Designing a minibinder against a MarR family regulator

This site on a bacterial DNA-binding transcriptional regulator of the MarR family poses a mixed chemical problem. A loop with exposed backbone groups lies beside a strand and helices that carry aromatic, aliphatic and charged side chains. A binder has to cover the nonpolar surfaces while giving new partners to the polar groups it takes out of water.

The target sequence is: MDFLMRYINRTTRLSELYRNEKMKKYDLGGMHHTYIINICQNPGVSQDDLSQLIYVNKSNVTRQLAVLEKKGYITRKKCAADGRKLLVYPTEKAEEVYPKVVGILKDWNEIILEGLSEEEQKEMGRLLSHAMDKARAEVQDF

The starting binder, 66 residues long, is: GISPDHPLAREFLKLQRAGDMYAAIQHVKASDVVVDLYDLAPLIEDPEARKTFRNYIKNQEDAGIQ

The predicted pose of the binder on its target:
């Protein structure tokens, strides 16, 4: 029981190390992959809706969007219908890096599953999904 | 294909022209109407908005990566 969470927690921390190393050449790190992916998959998302979508507080989202805008990855535009609403769009630079970021995530999955049969990989996914559903049910009302 | 006069397409284009691509997309996702998103893209008149929407469609093949 306790050793299960040890493996999950350590694998998560190791994934962060791998991802940060692979993204250095794009001048990206931290949670920037989450921003690139979600903005490219949701062009025009408001800063407020993005905060809700990625579960990051509004002040942090504002700060990171300013960083990404300075790096040329996103633009922000006022909504014509509601001037209080800032809409976030990916630039061509973001669209070009998007498949690289996705590839880094997919490569990590392949690395950690290497040596397992196709059936073992499917079963691992099923078991982890079950555990995730139990965890969500326990904490959804906090 | 889908007619630009179809109620779904009309509301999508209205929201897109107002500059709110996200709201336009959410309207289509919330609809009971089954639509091929590639049929909506040619109806977008602005080339940059149409490109943004085509990229959105392509990027959906990676939905759930996070």
């Amino acid at each position: 029981m306790d050793f299960l969470m040890r493996y999950i927690n350590r694998t998560t921390r190791l994934s962060e190390l791998y991802r940060n190393e692979k993204m250095k050449k794009y001048d990206l790190g931290g949670m920037h992959h989450t921003y690139i992916i979600n903005i490219c998959q949701n062009p025009g998302v408001s800063q407020d809706d993005l905060s809700q979508l990625i579960y990051v507080n509004k002040s942090n989202v504002t700060r990171q969007l300013a960083v990404l805008e300075k790096k040329g990855y996103i633009t922000r535009k006022k909504c014509a219908a509601d001037g209080r609403k800032l809409l976030v769009y990916p630039t061509e630079k973001a669209e070009e890096v998007y498949p690289k970021v996705v590839g880094i995530l997919k490569d990590w999955n392949e690395i950690i599953l290497e040596g397992l049969s196709e059936e073992e990989q499917k079963e691992m996914g099923r078991l982890l999904s079950h555990a995730m559903d139990k965890a969500r049910a326990e904490v959804q009302d906090f | 294909g889908i007619s630009p006069d179809h109620p779904l397409a009309r509301e999508f284009l209205k929201l897109q022209r107002a500059g709110d691509m996200y709201a336009a997309i959410q309207h289509v996702k919330a609809s009971d109407v089954v639509v091929d998103l590639y049929d909506l893209a040619p109806l977008i008149e602005d080339p940059e908005a149409r490109k943004t929407f085509r990229n959105y469609i392509k990027n959906q093949e990676d939905a759930g990566i996070q």

All structures and changes in binding described here are computed, and none has been checked by experiment.

In the starting model, binder M21 and Y22, on helix 2, meet target Y89 and the target loop from N42 to V45. Binder helix 4 runs past target Q41, E95 and Y98 toward K106, and the binder's tail reaches target T34 and I37. Mutations always refer to the binder. Each mutant is built from and compared with the current lead, the best design so far.

We begin with Q60N's shortened amide and a branched side chain nearby, written Q60->N/A63->V. Q60, on helix 4, hydrogen bonds to the backbone of target Q41, while A63, in the following loop, only grazes that residue. The variant is predicted to bind far less strongly. N60 keeps the hydrogen bond and V63 finds no steady partner, but binder D62 loses its hydrogen bonds to target Q41 and Y98. The pair may unsettle the end of helix 4.

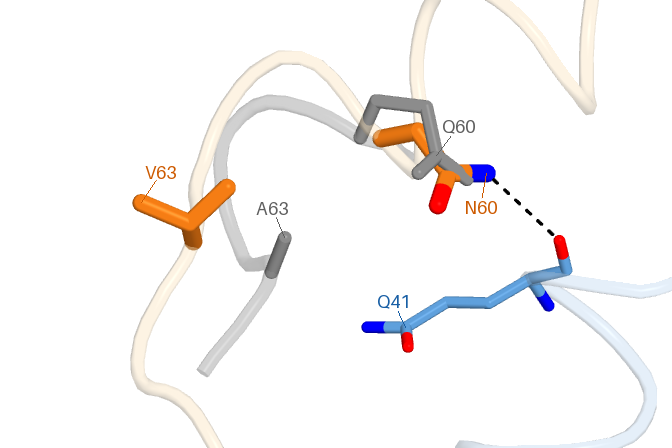
Q60->N/A63->V beside target Q41, with old side chains in gray, new ones in orange and target residues in blue. Each close-up shows one of several predicted models, with close polar atoms joined by dashes; only those that persist from model to model count as bonds in the text.

T52->I changes a helix 4 threonine that rests against target P43 and Y89. Relative to the current lead, it seems to favor complex formation in the prediction, and it is carried forward. I52 touches target P43 but no longer Y89, and binder D20 now meets target L87. Isoleucine keeps threonine's branching without the hydroxyl, which plausibly suits the nonpolar proline ring.

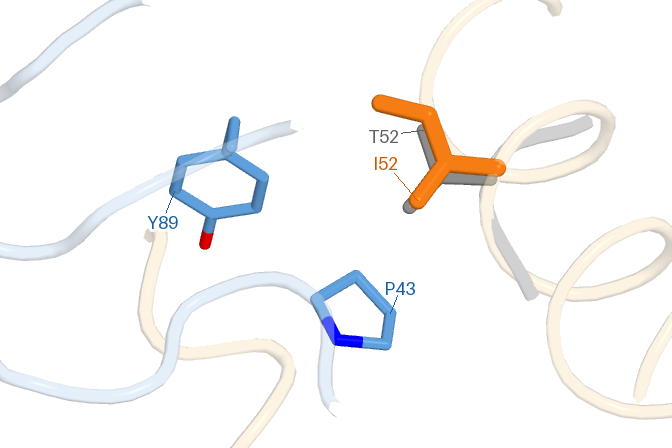
T52->I with target P43 and Y89.

N59->W/Q60->K replaces neighboring amides on helix 4. N59 hydrogen bonds to target E95 and the backbone of target C40, and it lies against target Y98, with which it also makes a backbone hydrogen bond. Q60 bonds to the backbone of target Q41. Think of this pair as a large downgrade to predicted binding. The mutant cannot be placed reliably on the target. A bulky indole probably cannot reproduce asparagine's polar network, though the lysine may share the blame.

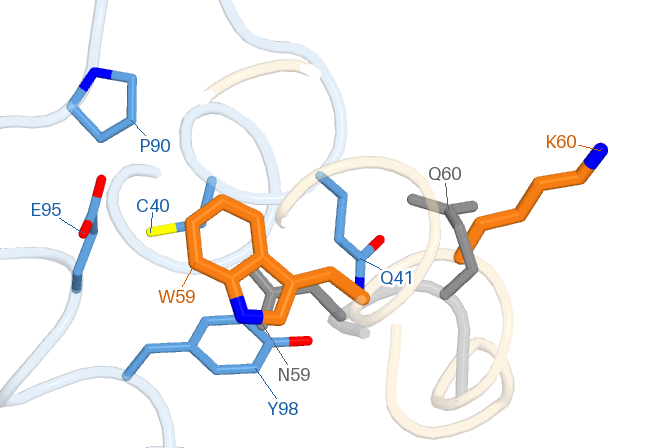
N59->W/Q60->K with target C40, Q41, P90, E95 and Y98.

In M21->V/D62->W, the original methionine lies against target Y89 and makes a backbone hydrogen bond with it. The aspartate, at the end of helix 4, hydrogen bonds to target Y98 and Q41, touches target V102 and forms a salt bridge with target K106. The variant probably binds much less strongly, according to the computation. V21 only brushes the target. W62 lies against target V102 and K106 but has neither the salt bridge nor the bond to Y98. Both ends of the interface give something up, and either could explain the drop.

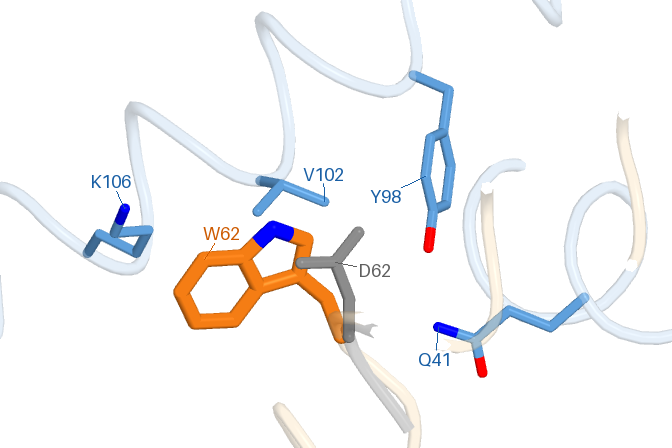
D62->W with target Q41, Y98, V102 and K106.

D20->V/A63->M alters two loop residues, the first touching target L87 and the second just reaching target Q41. Compared with the current lead, the pair is predicted to disfavor complex formation strongly. No dependable bound arrangement emerges. Branched valine may fit poorly in the turn between binder helices 1 and 2, but its effect cannot be separated from the methionine's.

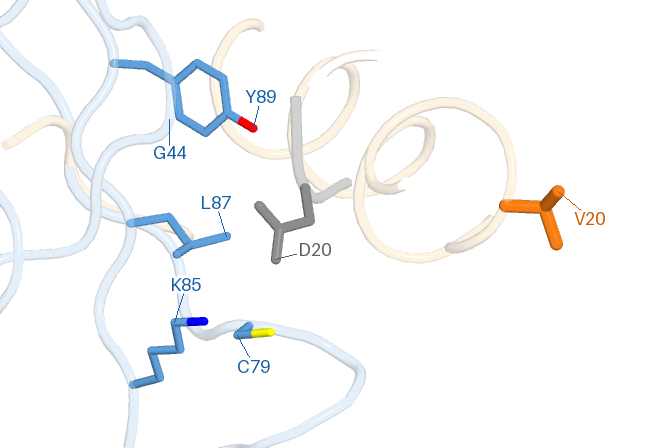
D20->V laid onto the earlier design's pose, with target G44, C79, K85, L87 and Y89.

Q16->M/A63->K changes a helix 1 glutamine with no steady target contact, along with the alanine near target Q41. Think of it as an upgrade to modelled binding, so both mutations join the current lead. M16 still has no steady partner, and K63 only skims target Q41. Elsewhere, binder M21 gains contact with target P43, and binder I52 with target P90. The benefit may be indirect, since the mutated residues' own contacts do not explain it.

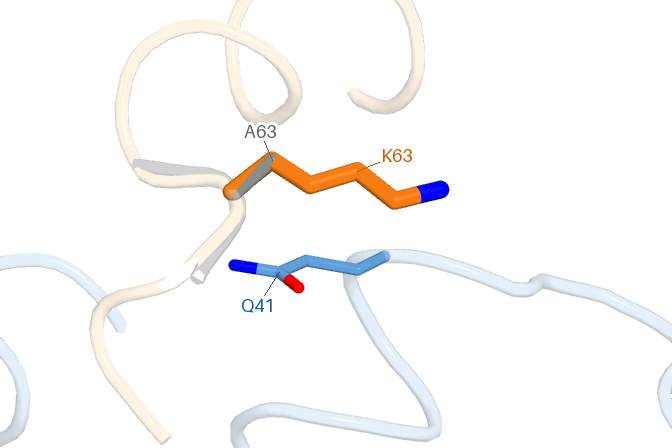
A63->K beside target Q41.

N55->R/D62->F acts on helix 4, where N55 leans on target E95 and D62 links target Y98 and K106. This variant is expected to bind far less strongly. R55 gains a salt bridge with target E92, but F62 retains only contact with target V102, and binder N59 loses its backbone hydrogen bond with target Y98. The new ion pair apparently cannot repay the polar contacts lost.

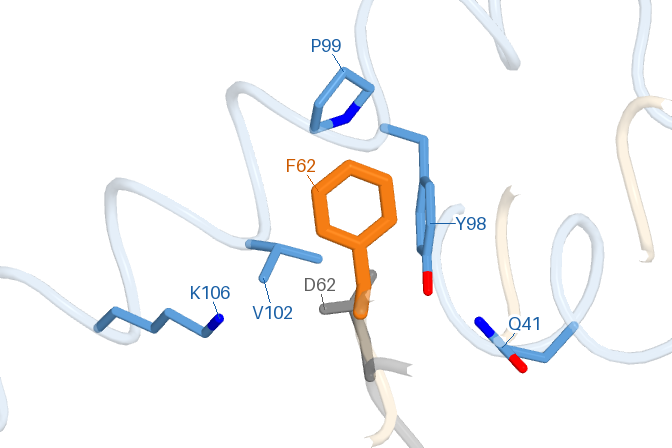
D62->F with target Q41, Y98, P99, V102 and K106.

Now take Y22->E/K63->E. Y22 covers target N42, G44 and V45 and makes a backbone-to-backbone hydrogen bond with target P43, while K63 sits at the fringe near target Q41. Relative to the current lead, the computed effect is to disfavor the complex heavily. There is no trustworthy pose to inspect. Glutamate probably covers the loop poorly and is costly to remove from water, and the charge reversal at 63 may also matter.

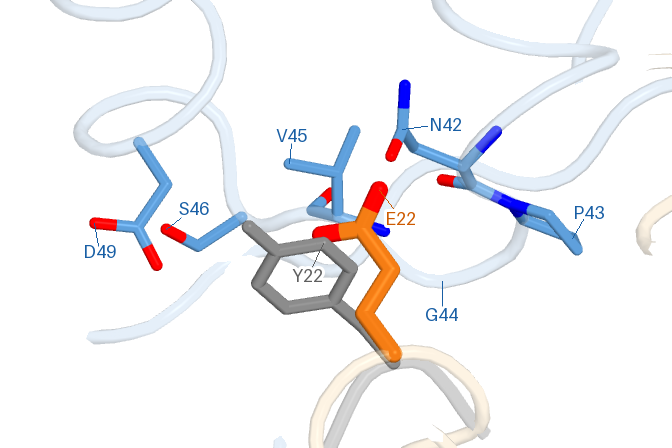
Y22->E laid onto the earlier design's pose, with target N42 through S46 and D49.

D62->F now comes alone, replacing the aspartate that meets target Q41, Y98, V102 and K106. Think of it as a large predicted downgrade. The ring settles against target Y98, P99 and V102, but the hydrogen bonds and salt bridge are gone, and binder I65 slips off target I37 and L105. This mutation is thus harmful without N55->R. Nonpolar contact here seems a poor substitute for a well-placed carboxylate.

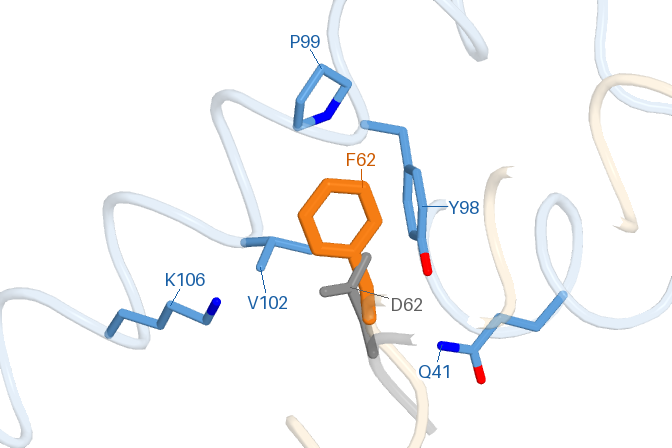
D62->F on its own, with target Q41, Y98, P99, V102 and K106.

Y22->I/N59->I puts isoleucine in place of the tyrosine on the target loop and the asparagine bonded to target C40, E95 and Y98. The variant is predicted to bind much less strongly, and its position on the target is uncertain. Isoleucine offers neither a flat ring nor side-chain hydrogen bonds, so either replacement could be responsible.

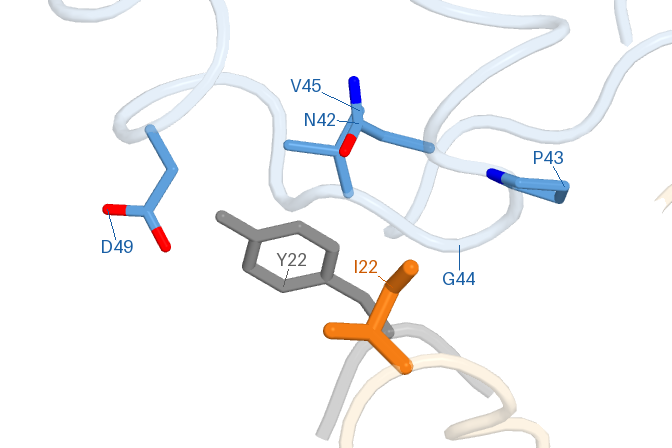
Y22->I with target N42, P43, G44, V45 and D49.

M21->Q/N59->E changes the methionine lying on target P43 and Y89, together with the same asparagine. Against the current lead, the pair seems to disfavor the modelled complex strongly. Again no reliable pose is found. Glutamate cannot donate hydrogen bonds as the amide does and may repel target E95, while glutamine may be too polar for the methionine's patch.

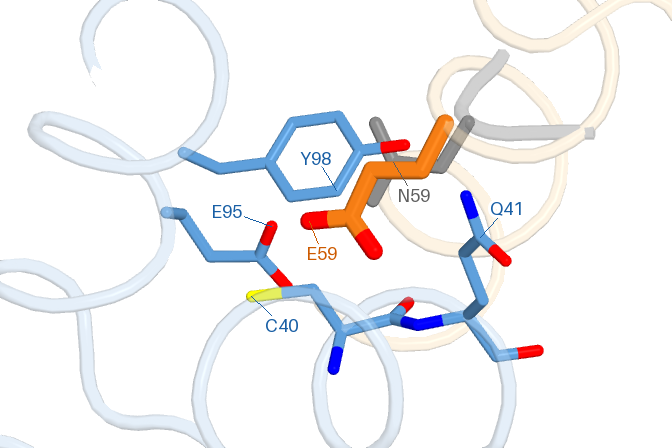
N59->E laid onto the earlier design's pose, with target C40, Q41, E95 and Y98.

N55->R by itself lengthens the side chain resting on target E95 and gives it a positive charge. Think of it as a downgrade to predicted binding, though a smaller one than in combination with D62->F. R55 still touches target E95 but forms no salt bridge this time, and binder D62 loses its backbone hydrogen bond with target Q41. Placing a flexible cation near acidic residues evidently does not guarantee an ion pair.

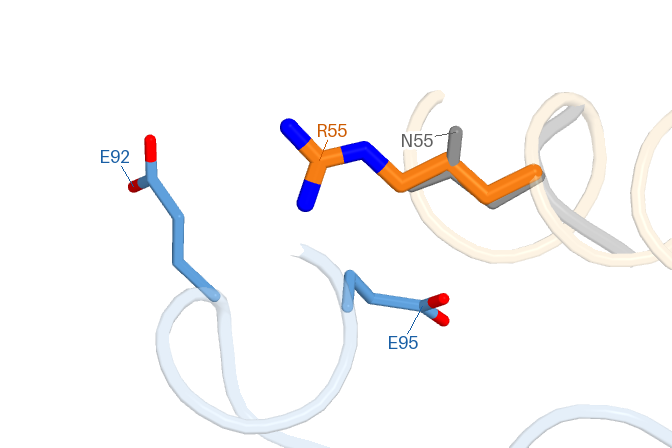
N55->R with target E92 and E95.

M21->D/Y22->F changes the helix 2 neighbors that cover target Y89 and the target loop around P43. The variant probably binds far less strongly, going by the prediction. F22 still covers the loop but loses the backbone hydrogen bond to target P43. D21 touches target Y89 without the former hydrogen bond and leaves target P43. A charge on this nonpolar patch is a plausible cause, although the missing tyrosine hydroxyl cannot be excused.

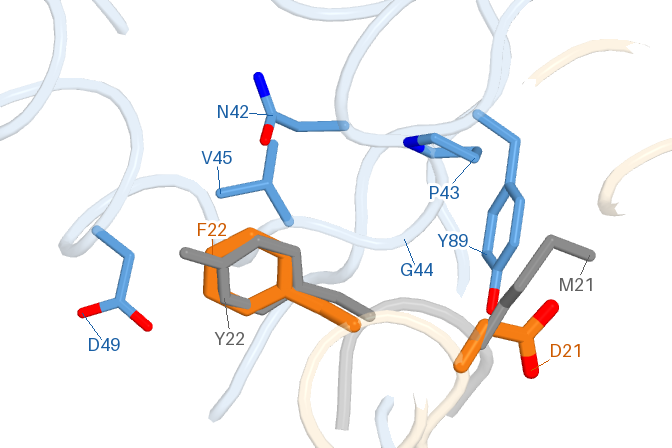
M21->D/Y22->F with target N42 through V45, D49 and Y89.

D20->G/V33->E removes the loop side chain touching target L87 and puts a charge at a loop position with no steady target contact. Relative to the current lead, the pair is predicted to favor complex formation, and both mutations are kept. G20 only brushes target L87 and Y89, and E33 has no steady partner. Binder A18 gains a backbone-to-backbone hydrogen bond with target A81, while binder G19 loses its bond to target Y89. Glycine may let the turn resettle, but neither mutation is tested alone.

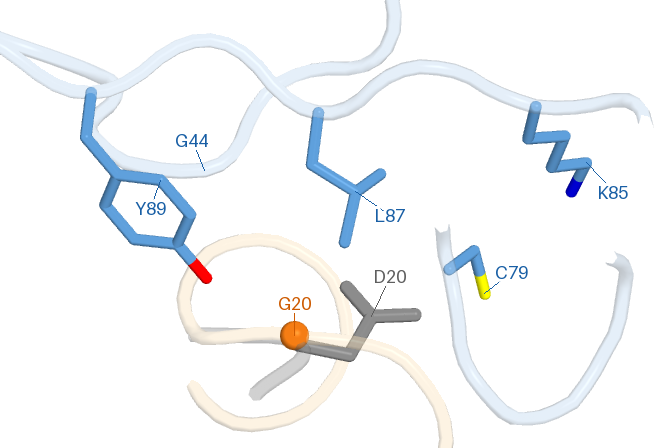
D20->G with target G44, C79, K85, L87 and Y89.

G19->A/D62->E adds a carbon at each position. G19 ends helix 1 just within reach of target C79 and L87, and D62 engages target Y98, V102 and K106. Think of this as a large downgrade in the computation, with no credible pose. The longer acid may overshoot its partners, or the turn may need a backbone shape that alanine resists.

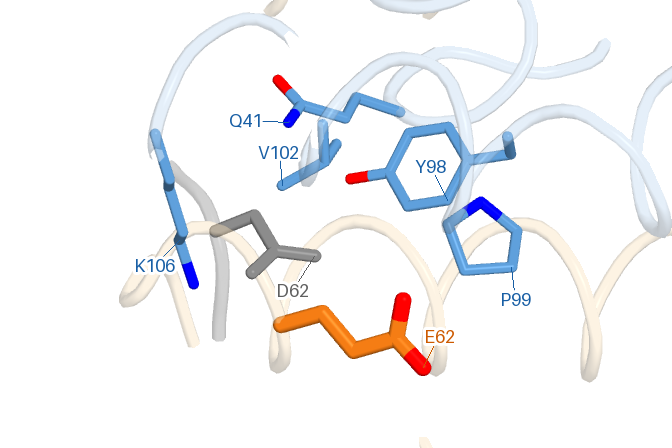
D62->E laid onto the earlier design's pose, with target Q41, Y98, P99, V102 and K106.

K51->M/D62->S neutralizes two helix 4 residues, which form salt bridges with target E92 and K106 respectively. The variant is expected to bind much less strongly and cannot be positioned with confidence. Neither replacement can form an ion pair, which is a likely reason, though their separate shares are unknown.

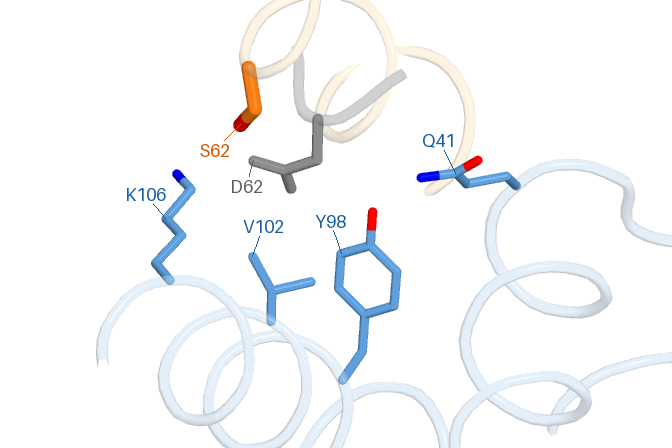
D62->S laid onto the earlier design's pose, with target Q41, Y98, V102 and K106.

The best design overall carries Q16->M/D20->G/V33->E/T52->I/A63->K. It is predicted to bind far better than the starting binder, and its interface is modelled with confidence.

Its sequence is: GISPDHPLAREFLKLMRAGGMYAAIQHVKASDEVVDLYDLAPLIEDPEARKIFRNYIKNQEDKGIQ

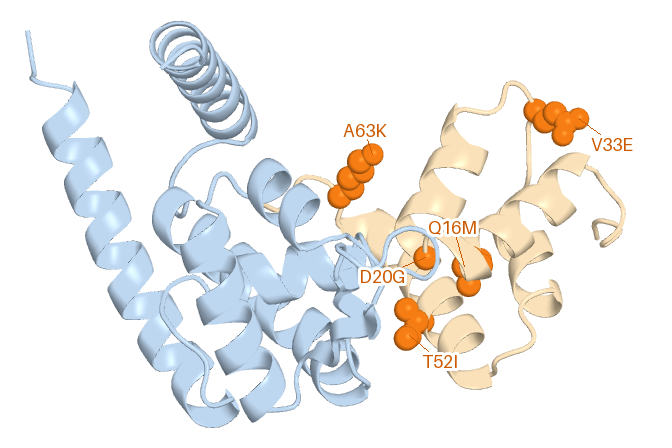
The whole final complex, with the target in pale blue, the binder in pale orange and side chains that differ from the start as orange spheres.

The predictions favor a binder that covers the region around target P43 with nonpolar and aromatic side chains: methionine at binder position 21, tyrosine at 22 and isoleucine at 52, joined by the untested Y56. The favored turn before helix 2 has glycines at 19 and 20, with the backbone of binder A18 bonding to target A80 and A81. In the tail, binder I65, also untested, covers target I37 and L105.

Along the rest of helix 4, the predictions favor closely matched polar groups. Binder N59 supplies a small amide for target C40 and E95, binder Q60 reaches the backbone of target Q41, binder K51 pairs with target E92, and binder D62 offers a short carboxylate to target Y98 and K106. The clearest things to avoid are phenylalanine at 62 and arginine at 55, each unfavorable alone. Paired mutations also argue, less directly, against replacing binder M21, Y22, N59 or Q60, and against other substitutes for D62, even one as similar as glutamate.